# Fitting a nanobody to a DUF4325 domain

A tyrosine on one of the target's helices is the landmark of this site, with side chains from both CDR1 and CDR3 of the starting nanobody gathered around it. The target is a DUF4325 domain-containing protein from an Oxalobacteraceae bacterium.

Target sequence: MKPSLRTPNEIGIRFLGSRDRARELRHQVEKMLAESGEVTLDFSDIQVGQSFVDELVGVLLLVRGPGVLEQLIFKSCAPNVRAAIEFVVADRYDEYVRTRAH

Starting nanobody: QVQLQESGGGLVQAGGSLRLSCAVSGSDFKIIIRDWYRQAPGKQRELVASLSTSGNTDYADSVKGRFTITRDNAKNTVYLQMNSLKPEDTAVYYCHAVTTWFGGRITFNHYWGQGTQVTVSS

Computed backbone of the complex, before any changes:
């Protein structure tokens, strides 16, 4: 019964850490959002770099708008992962607002 | 909770200057954007100046070159220096902040001050 405790709307994040891999995961997240409307990103196993977080979450925010973050749950974030997410989100929110205001 | 307190408004003759201040207080917040808006009688509220945590600024076309937004992070305060004031700058000026909160989800929270009147006489 252990496999039934992890829903199909959860994705495990591992630091193997290129933008290419983050892009692949982002596309998977987009598909999962279309199917379930909510996705859990589980960071329990690894540290991630800022560029990985930017490609996974930052680009998603820019393309879909800040409201997409209401559909994401960030699980098991170590302090450095949390800091990277906060920095990326702040930077891309600012970019999103500025590009829409002009 | 986050609280915004504006000061520095008043009556000034055309061509004059004012400096508005917005002090941000409260606990457990990370501010990502600090803005000034204004609303003249019978008009919609409009963005005047914006300052991100990264230091990016943006200005309404009507105030470019005359208004400058700056910050003092030690005091959690943002300023609007208004030079070469015109009667059409007459409005209530509002401080606005966007914060983030991270508790498994990320949310953006918007806070507004009470406003300060700026009146520019001809």
């Amino acid at each position: 019964m252990k496999p039934s405790l992890r829903t199909p709307n959860e994705i495990g994040i591992r630091f193997l850490g290129s933008r290419d891999r983050a892009r692949e995961l982002r596309h998977q997240v987009e598909k999962m959002l279309a199917e379930s409307g909510e996705v859990t990103l589980d960071f329990s196993d690894i540290q991630v770099g800022q560029s990985f977080v930017d490609e996974l979450v930052g680009v998603l925010l820019l393309v879909r708008g800040p409201g997409v973050l209401e559909q994401l749950i960030f699980k098991s974030c170590a302090p450095n992962v949390r800091a990277a997410i906060e920095f990326v989100v702040a930077d891309r929110y600012d970019e999103y607002v500025r590009t829409r205001a002009h | 909770q986050v609280q915004l307190q504006e000061s520095g408004g008043g009556l000034v003759q055309a061509g004059g200057s004012l400096r508005l201040s917005c002090a941000v207080s409260g606990s457990d917040f990370k501010i990502i954007i600090r803005d000034w808006y204004r609303q003249a009688p019978g008009k919609q509220r409009e963005l005047v100046a914006s300052l991100s945590t990264s230091g990016n600024t943006d200005y309404a076309d009507s105030v470019k070159g005359r208004f400058t937004i700056t910050r003092d992070n030690a005091k959690n305060t943002v300023y609007l220096q208004m030079n070469s004031l015109k009667p059409e700058d007459t409005a209530v000026y509002y401080c606005h902040a966007v914060t983030t909160w991270f508790g498994g989800r990320i949310t953006f929270n918007h806070y507004w001050g009470q406003g300060t009147q700026v009146t520019v006489s001809s």

Every structure and every effect on binding here comes from computation, with no experiment behind it. Numbering is sequential along each chain, rather than by an antibody scheme, and that tyrosine is target Y93. Replacements are always in the binder, and each mutant is built on the running best.

## The hydrophobic patch and the helix beside it

The first mutant is N56H/R105K/I106L/F108W. Binder N56 rests on target R98, and binder R105 engages target E38, E70 and I73. Binder I106 and F108 cover a patch made of target P66, L69, F74, V89 and Y93. Relative to the start, the predicted interaction is far weaker. No reliable binding mode emerges, so the damage cannot be traced to any one replacement.

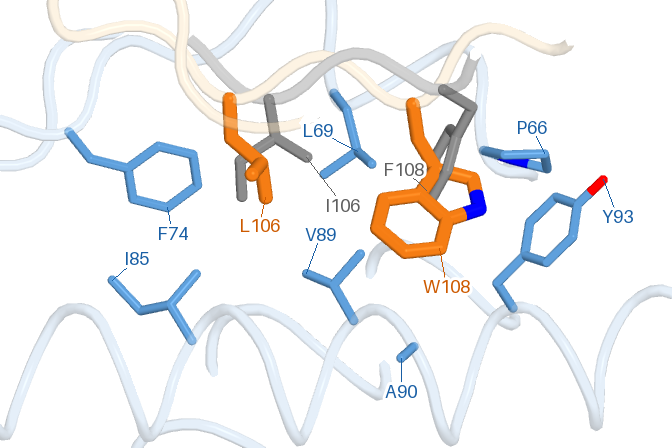
F108W and I106L near target L69, F74, V89 and Y93, with old side chains gray, new ones orange and target residues blue. These views use one predicted model apiece and draw its polar contacts as dashes; the text counts only contacts that most of the models share.

I33R replaces a CDR1 isoleucine that lies against target Y93 and D94. Its predicted affinity far exceeds that of the starting design. The arginine forms a salt bridge with target D94 and reaches target V97. It probably helps by giving the carboxylate a charged partner while still offering an aliphatic stem for packing. I33R is carried forward.

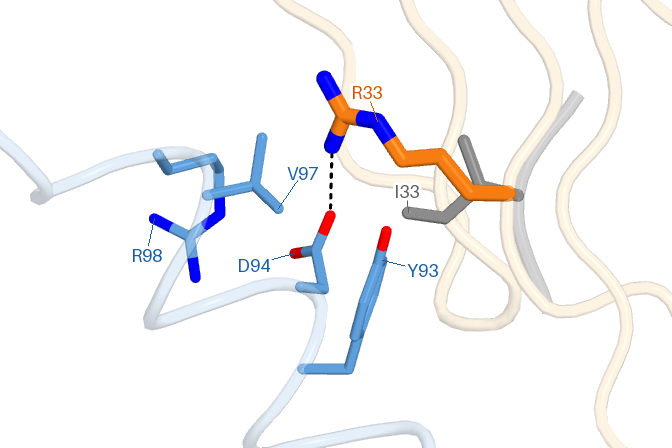
I33R beside target Y93, D94, V97 and R98.

## CDR3 along the target strand

In S52Y/T53L/G104Y/R105K, the original serine touches target D94 and the threonine has no regular partner. The glycine makes a backbone hydrogen bond with target F74, and the arginine pairs with target E38. The target is expected to be bound worse than by the running best. Those contacts survive and CDR2 adds others, but binder R33 loses its hold on target D94 and V97. The bulkier CDR2 may be displacing it.

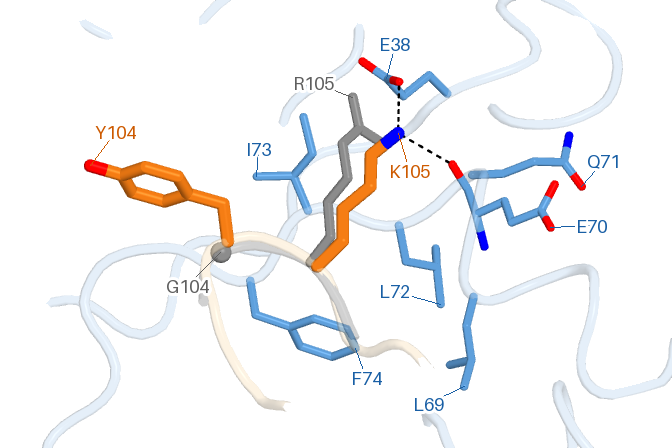
R105K and G104Y with target E38, E70, I73 and F74.

F102D removes a ring nestled among target F74, R82, I85 and E86. The computed verdict is destabilizing for binding. The aspartate keeps no lasting contact, presumably because a short, charged side chain cannot fill a partly hydrophobic recess bordered by a glutamate.

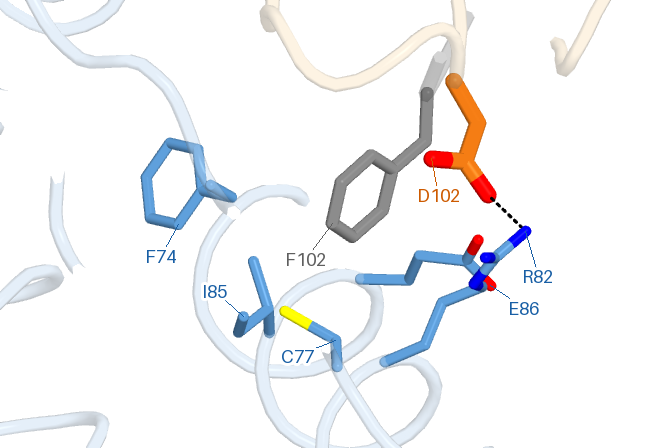
F102D among target F74, R82, I85 and E86.

R105M changes the arginine that pairs with target E38, hydrogen-bonds to the backbone of target E70 and lies on target I73. The modelled interaction is neither appreciably stronger nor weaker, and the arginine stays. Methionine touches target I73 and K75, and the nanobody shifts. Binder I106 gains a backbone hydrogen bond with target F74, while binder I32, R33 and F102 each lose some packing. These changes may roughly cancel.

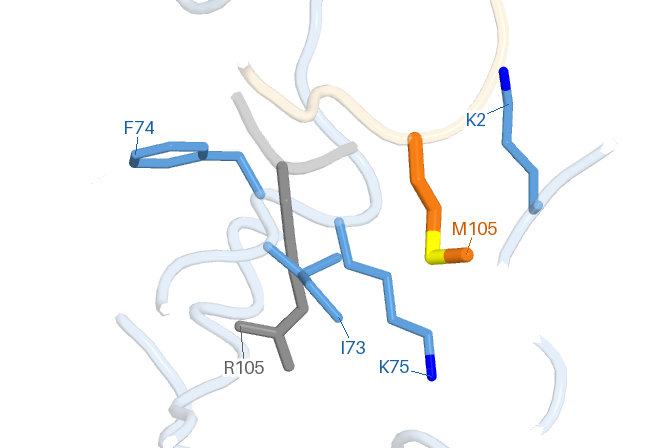
R105M near target I73, F74 and K75, with the old binder laid onto the new pose.

## Around target Y93 and F74

F108Y adds a hydroxyl to the ring that contacts target P66, L69, V89 and Y93. Its predicted affinity trails that of the running best. The tyrosine has the same neighbours, so contacts alone do not explain the loss, though burying a polar group among them could be costly.

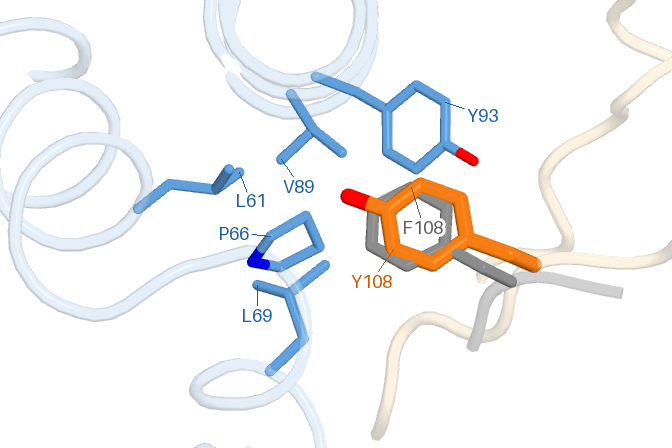
F108Y with target L61, P66, L69, V89 and Y93.

I32M/V98Y/G104W/F108V alters three residues that touch target Y93, along with the glycine paired with target F74. With these replacements, the target is expected to be bound far worse. The complex cannot be modelled with confidence. Disrupted packing around the target tyrosine is plausible, but no single cause is isolated.

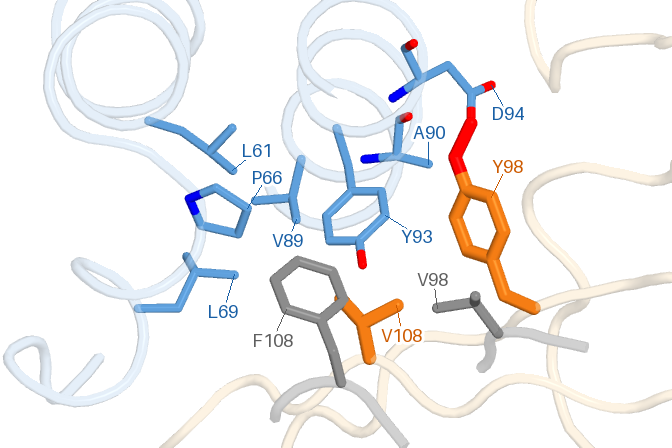
F108V and V98Y around target L69, V89, A90 and Y93.

K30L/R33L/G104T/F108L changes the salt-bridge partners of target E86 and D94, the glycine at target F74 and the ring on the hydrophobic patch. The prediction classes this mutant as destabilizing for binding. Both salt bridges disappear, and binder L108 reaches only target L69 and Y93. The backbone bond at binder position 104 persists, and binder D58 gains a hydrogen bond to target H102. The missing charge pairs are reasonable suspects.

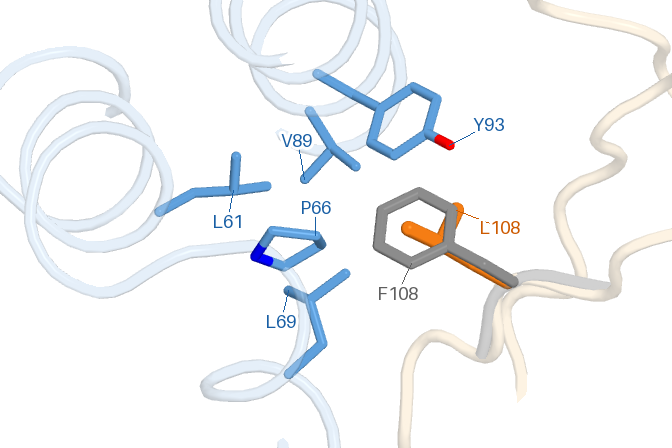
F108L with target P66, L69, V89 and Y93.

G104D puts a side chain on the glycine whose backbone bonds to target F74. Relative to the running best, it makes the predicted interaction stronger. The same hydrogen bond remains and nothing new appears, so the contacts leave the gain unexplained. G104D joins I33R in the running best.

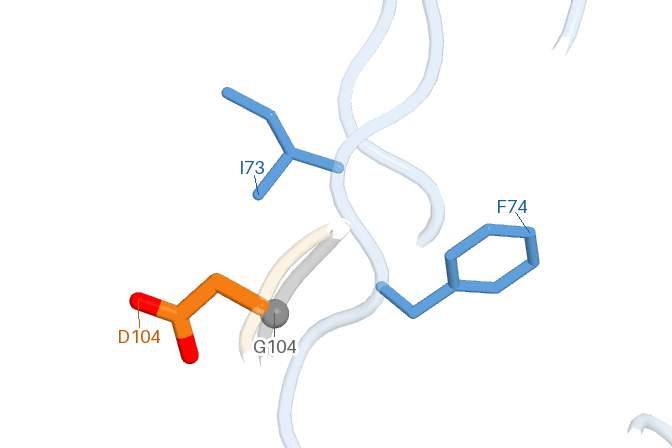
G104D beside target I73 and F74.

R33P replaces the arginine that pairs with target D94 and lies along the surrounding helix. Its computed affinity falls far behind that of the running best, and no dependable pose is found. Proline cannot form the salt bridge, and its ring may also distort the CDR1 backbone.

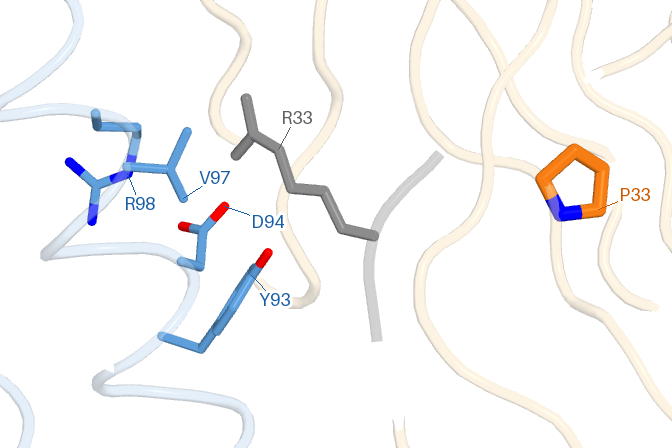
R33P laid onto the earlier design's pose, near target Y93, D94 and V97.

V98T changes a valine that touches target Y93. The target is expected to be bound about as well as before. Threonine keeps the contact, probably because it has nearly the same branched shape. The running best is unchanged.

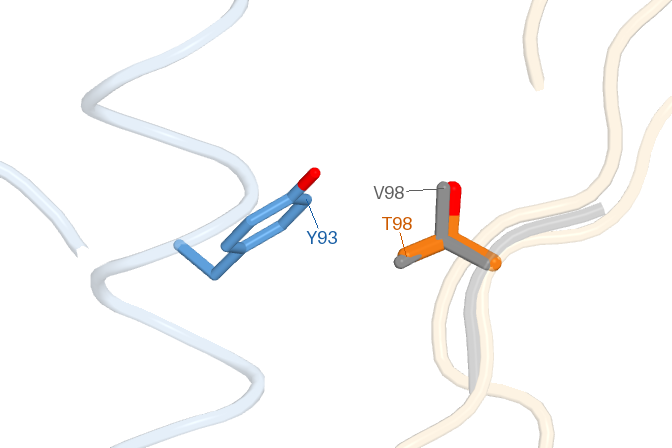
V98T next to target Y93.

V98T/T100M/W101T/F108L combines that swap with replacements of binder T100 and W101, neither in steady contact, and of the phenylalanine on the hydrophobic patch. The computed verdict is stabilizing for binding. Binder M100 now lies across target E86, V89 and A90, while binder T101 stays free. Binder T98 still touches target Y93, and binder L108 keeps target L69 and Y93.

The methionine's added packing is an attractive explanation. However, only V98T has been tried alone, so the credit belongs to the set, and all four are carried forward.

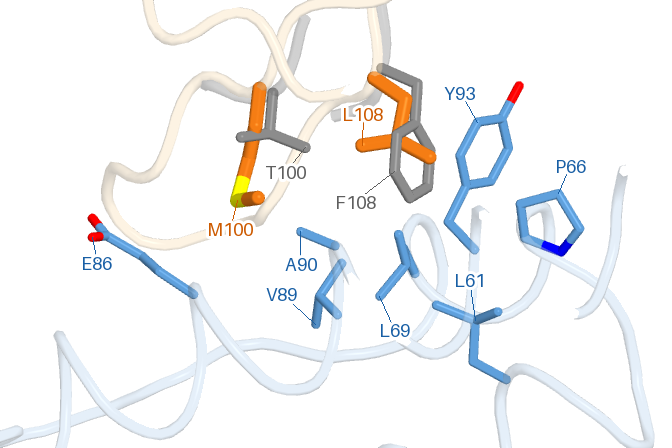
F108L and T100M with target L69, E86, V89, A90 and Y93.

I106F enlarges a side chain seated against target L69, F74 and V89. It makes the modelled interaction weaker. The ring adds target I85 and E86 to its neighbours, and binder G103 gains a backbone hydrogen bond to target R82, but binder M100 comes off target A90. Crowding may outweigh the extra contacts.

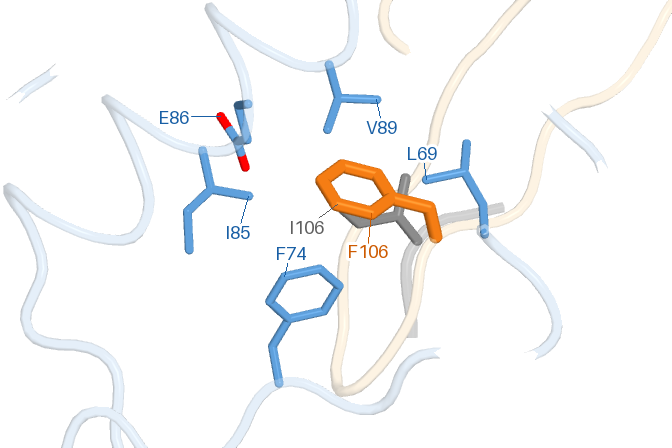
I106F among target L69, F74, I85, E86 and V89.

## The charged rim

R33K swaps the arginine at target D94 and V97 for another long, basic residue. Its predicted affinity roughly equals that of the running best, which keeps arginine. Lysine preserves the salt bridge and lies against target Y93 and V97, suggesting that charge and reach matter more than the guanidinium group itself.

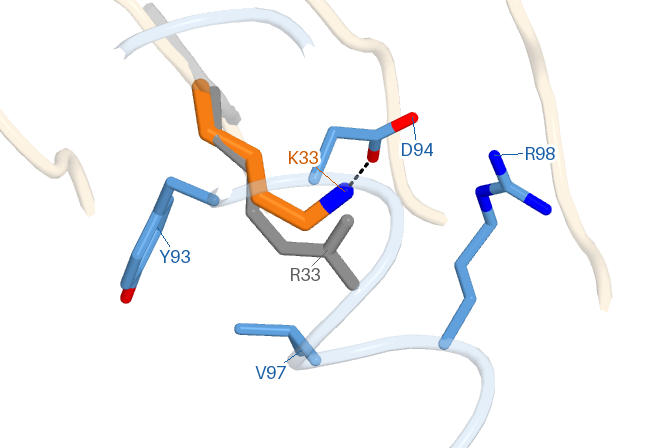
R33K beside target Y93, D94 and V97.

D58E lengthens a CDR2 aspartate that has no consistent partner in the running best. The target is expected to be bound about equally well. Glutamate only grazes target R98, and binder M100 loses touch with target A90. The position seems peripheral, and the replacement is not kept.

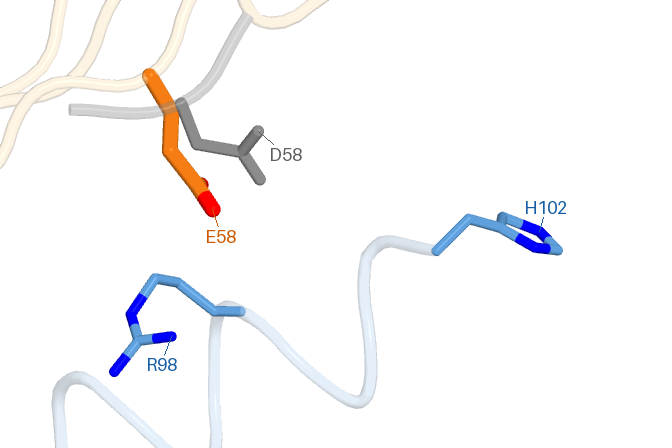
D58E near target R98 and H102.

S52L/D58Q/F102Y/R105Q changes that aspartate, the serine on target D94, the ring in the recess by target F74 and the arginine paired with target E38. The predicted effect on binding is destabilizing. Binder Y102 touches only target E86, and binder Q105 gives up the salt bridge. Binder I32 and I106 also lose packing, while CDR2 contacts change little. Poor filling of the recess would agree with F102D, though it is not isolated here.

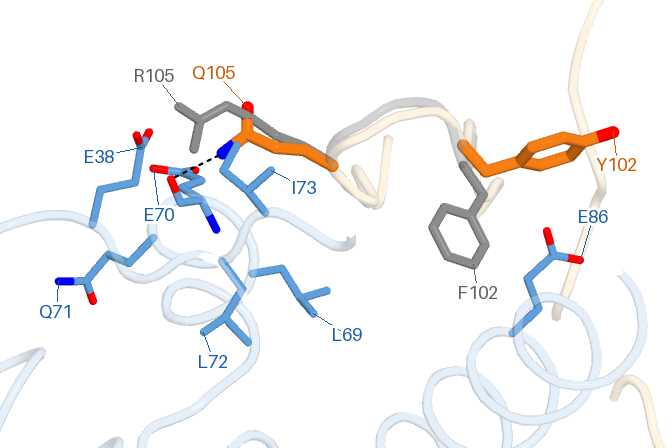
R105Q and F102Y with target E38, E70, I73 and E86.

R34S/T101R/G103V/D104T replaces two residues without stable target contacts, a glycine that brushes target R82 and the aspartate bonded to target F74. The modelled interaction is about as strong as that of the running best. Binder V103 makes a backbone hydrogen bond to target R82 and binder T104 keeps the strand pairing, while binder M100 loses target A90. Small effects may offset each other, and the set is not adopted.

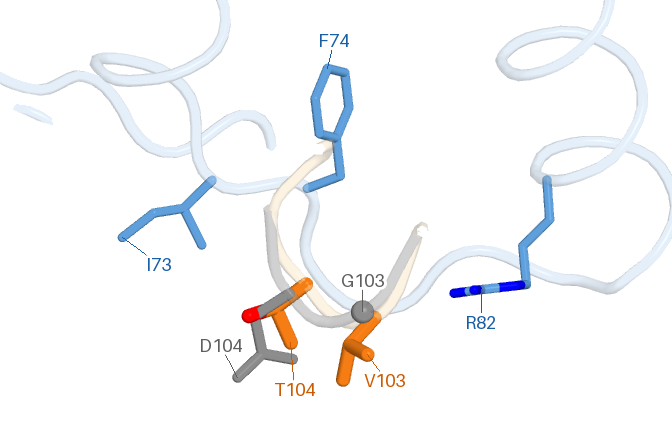
D104T and G103V near target I73, F74 and R82.

## The whole interface

The best design overall is I33R/V98T/T100M/W101T/G104D/F108L. It is predicted to bind far better than the start, with a confidently modelled interface.

Final sequence: QVQLQESGGGLVQAGGSLRLSCAVSGSDFKIIRRDWYRQAPGKQRELVASLSTSGNTDYADSVKGRFTITRDNAKNTVYLQMNSLKPEDTAVYYCHATTMTFGDRITLNHYWGQGTQVTVSS

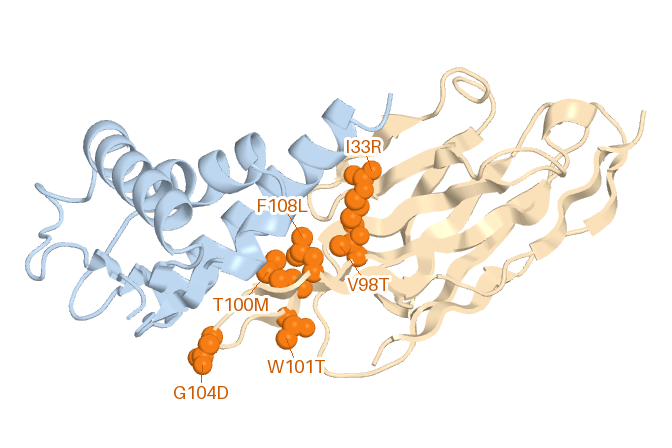
The final complex, with the target pale blue, the binder pale orange and side chains that differ from the start as orange spheres.

The predictions favor a long, positive side chain at binder position 33 to meet target D94, with arginine and lysine serving about equally. Along the same target helix, binder K30 pairs with target E86, binder I32 and a valine or threonine at binder position 98 touch target Y93, and binder M100 covers target V89 and A90.

In the rest of CDR3, they favor phenylalanine at 102, isoleucine at 106 and a nonpolar residue at 108, which is leucine in the best combination. Binder position 104 holds target F74 through its backbone, with aspartate preferred to glycine. Binder R105 pairs with target E38, although methionine does about as well in a shifted pose.

The predictions argue against proline at binder position 33, aspartate at 102, phenylalanine at 106 and tyrosine at 108. They also suggest caution with added bulk in CDR2, where new contacts may come at the expense of the salt bridge to target D94.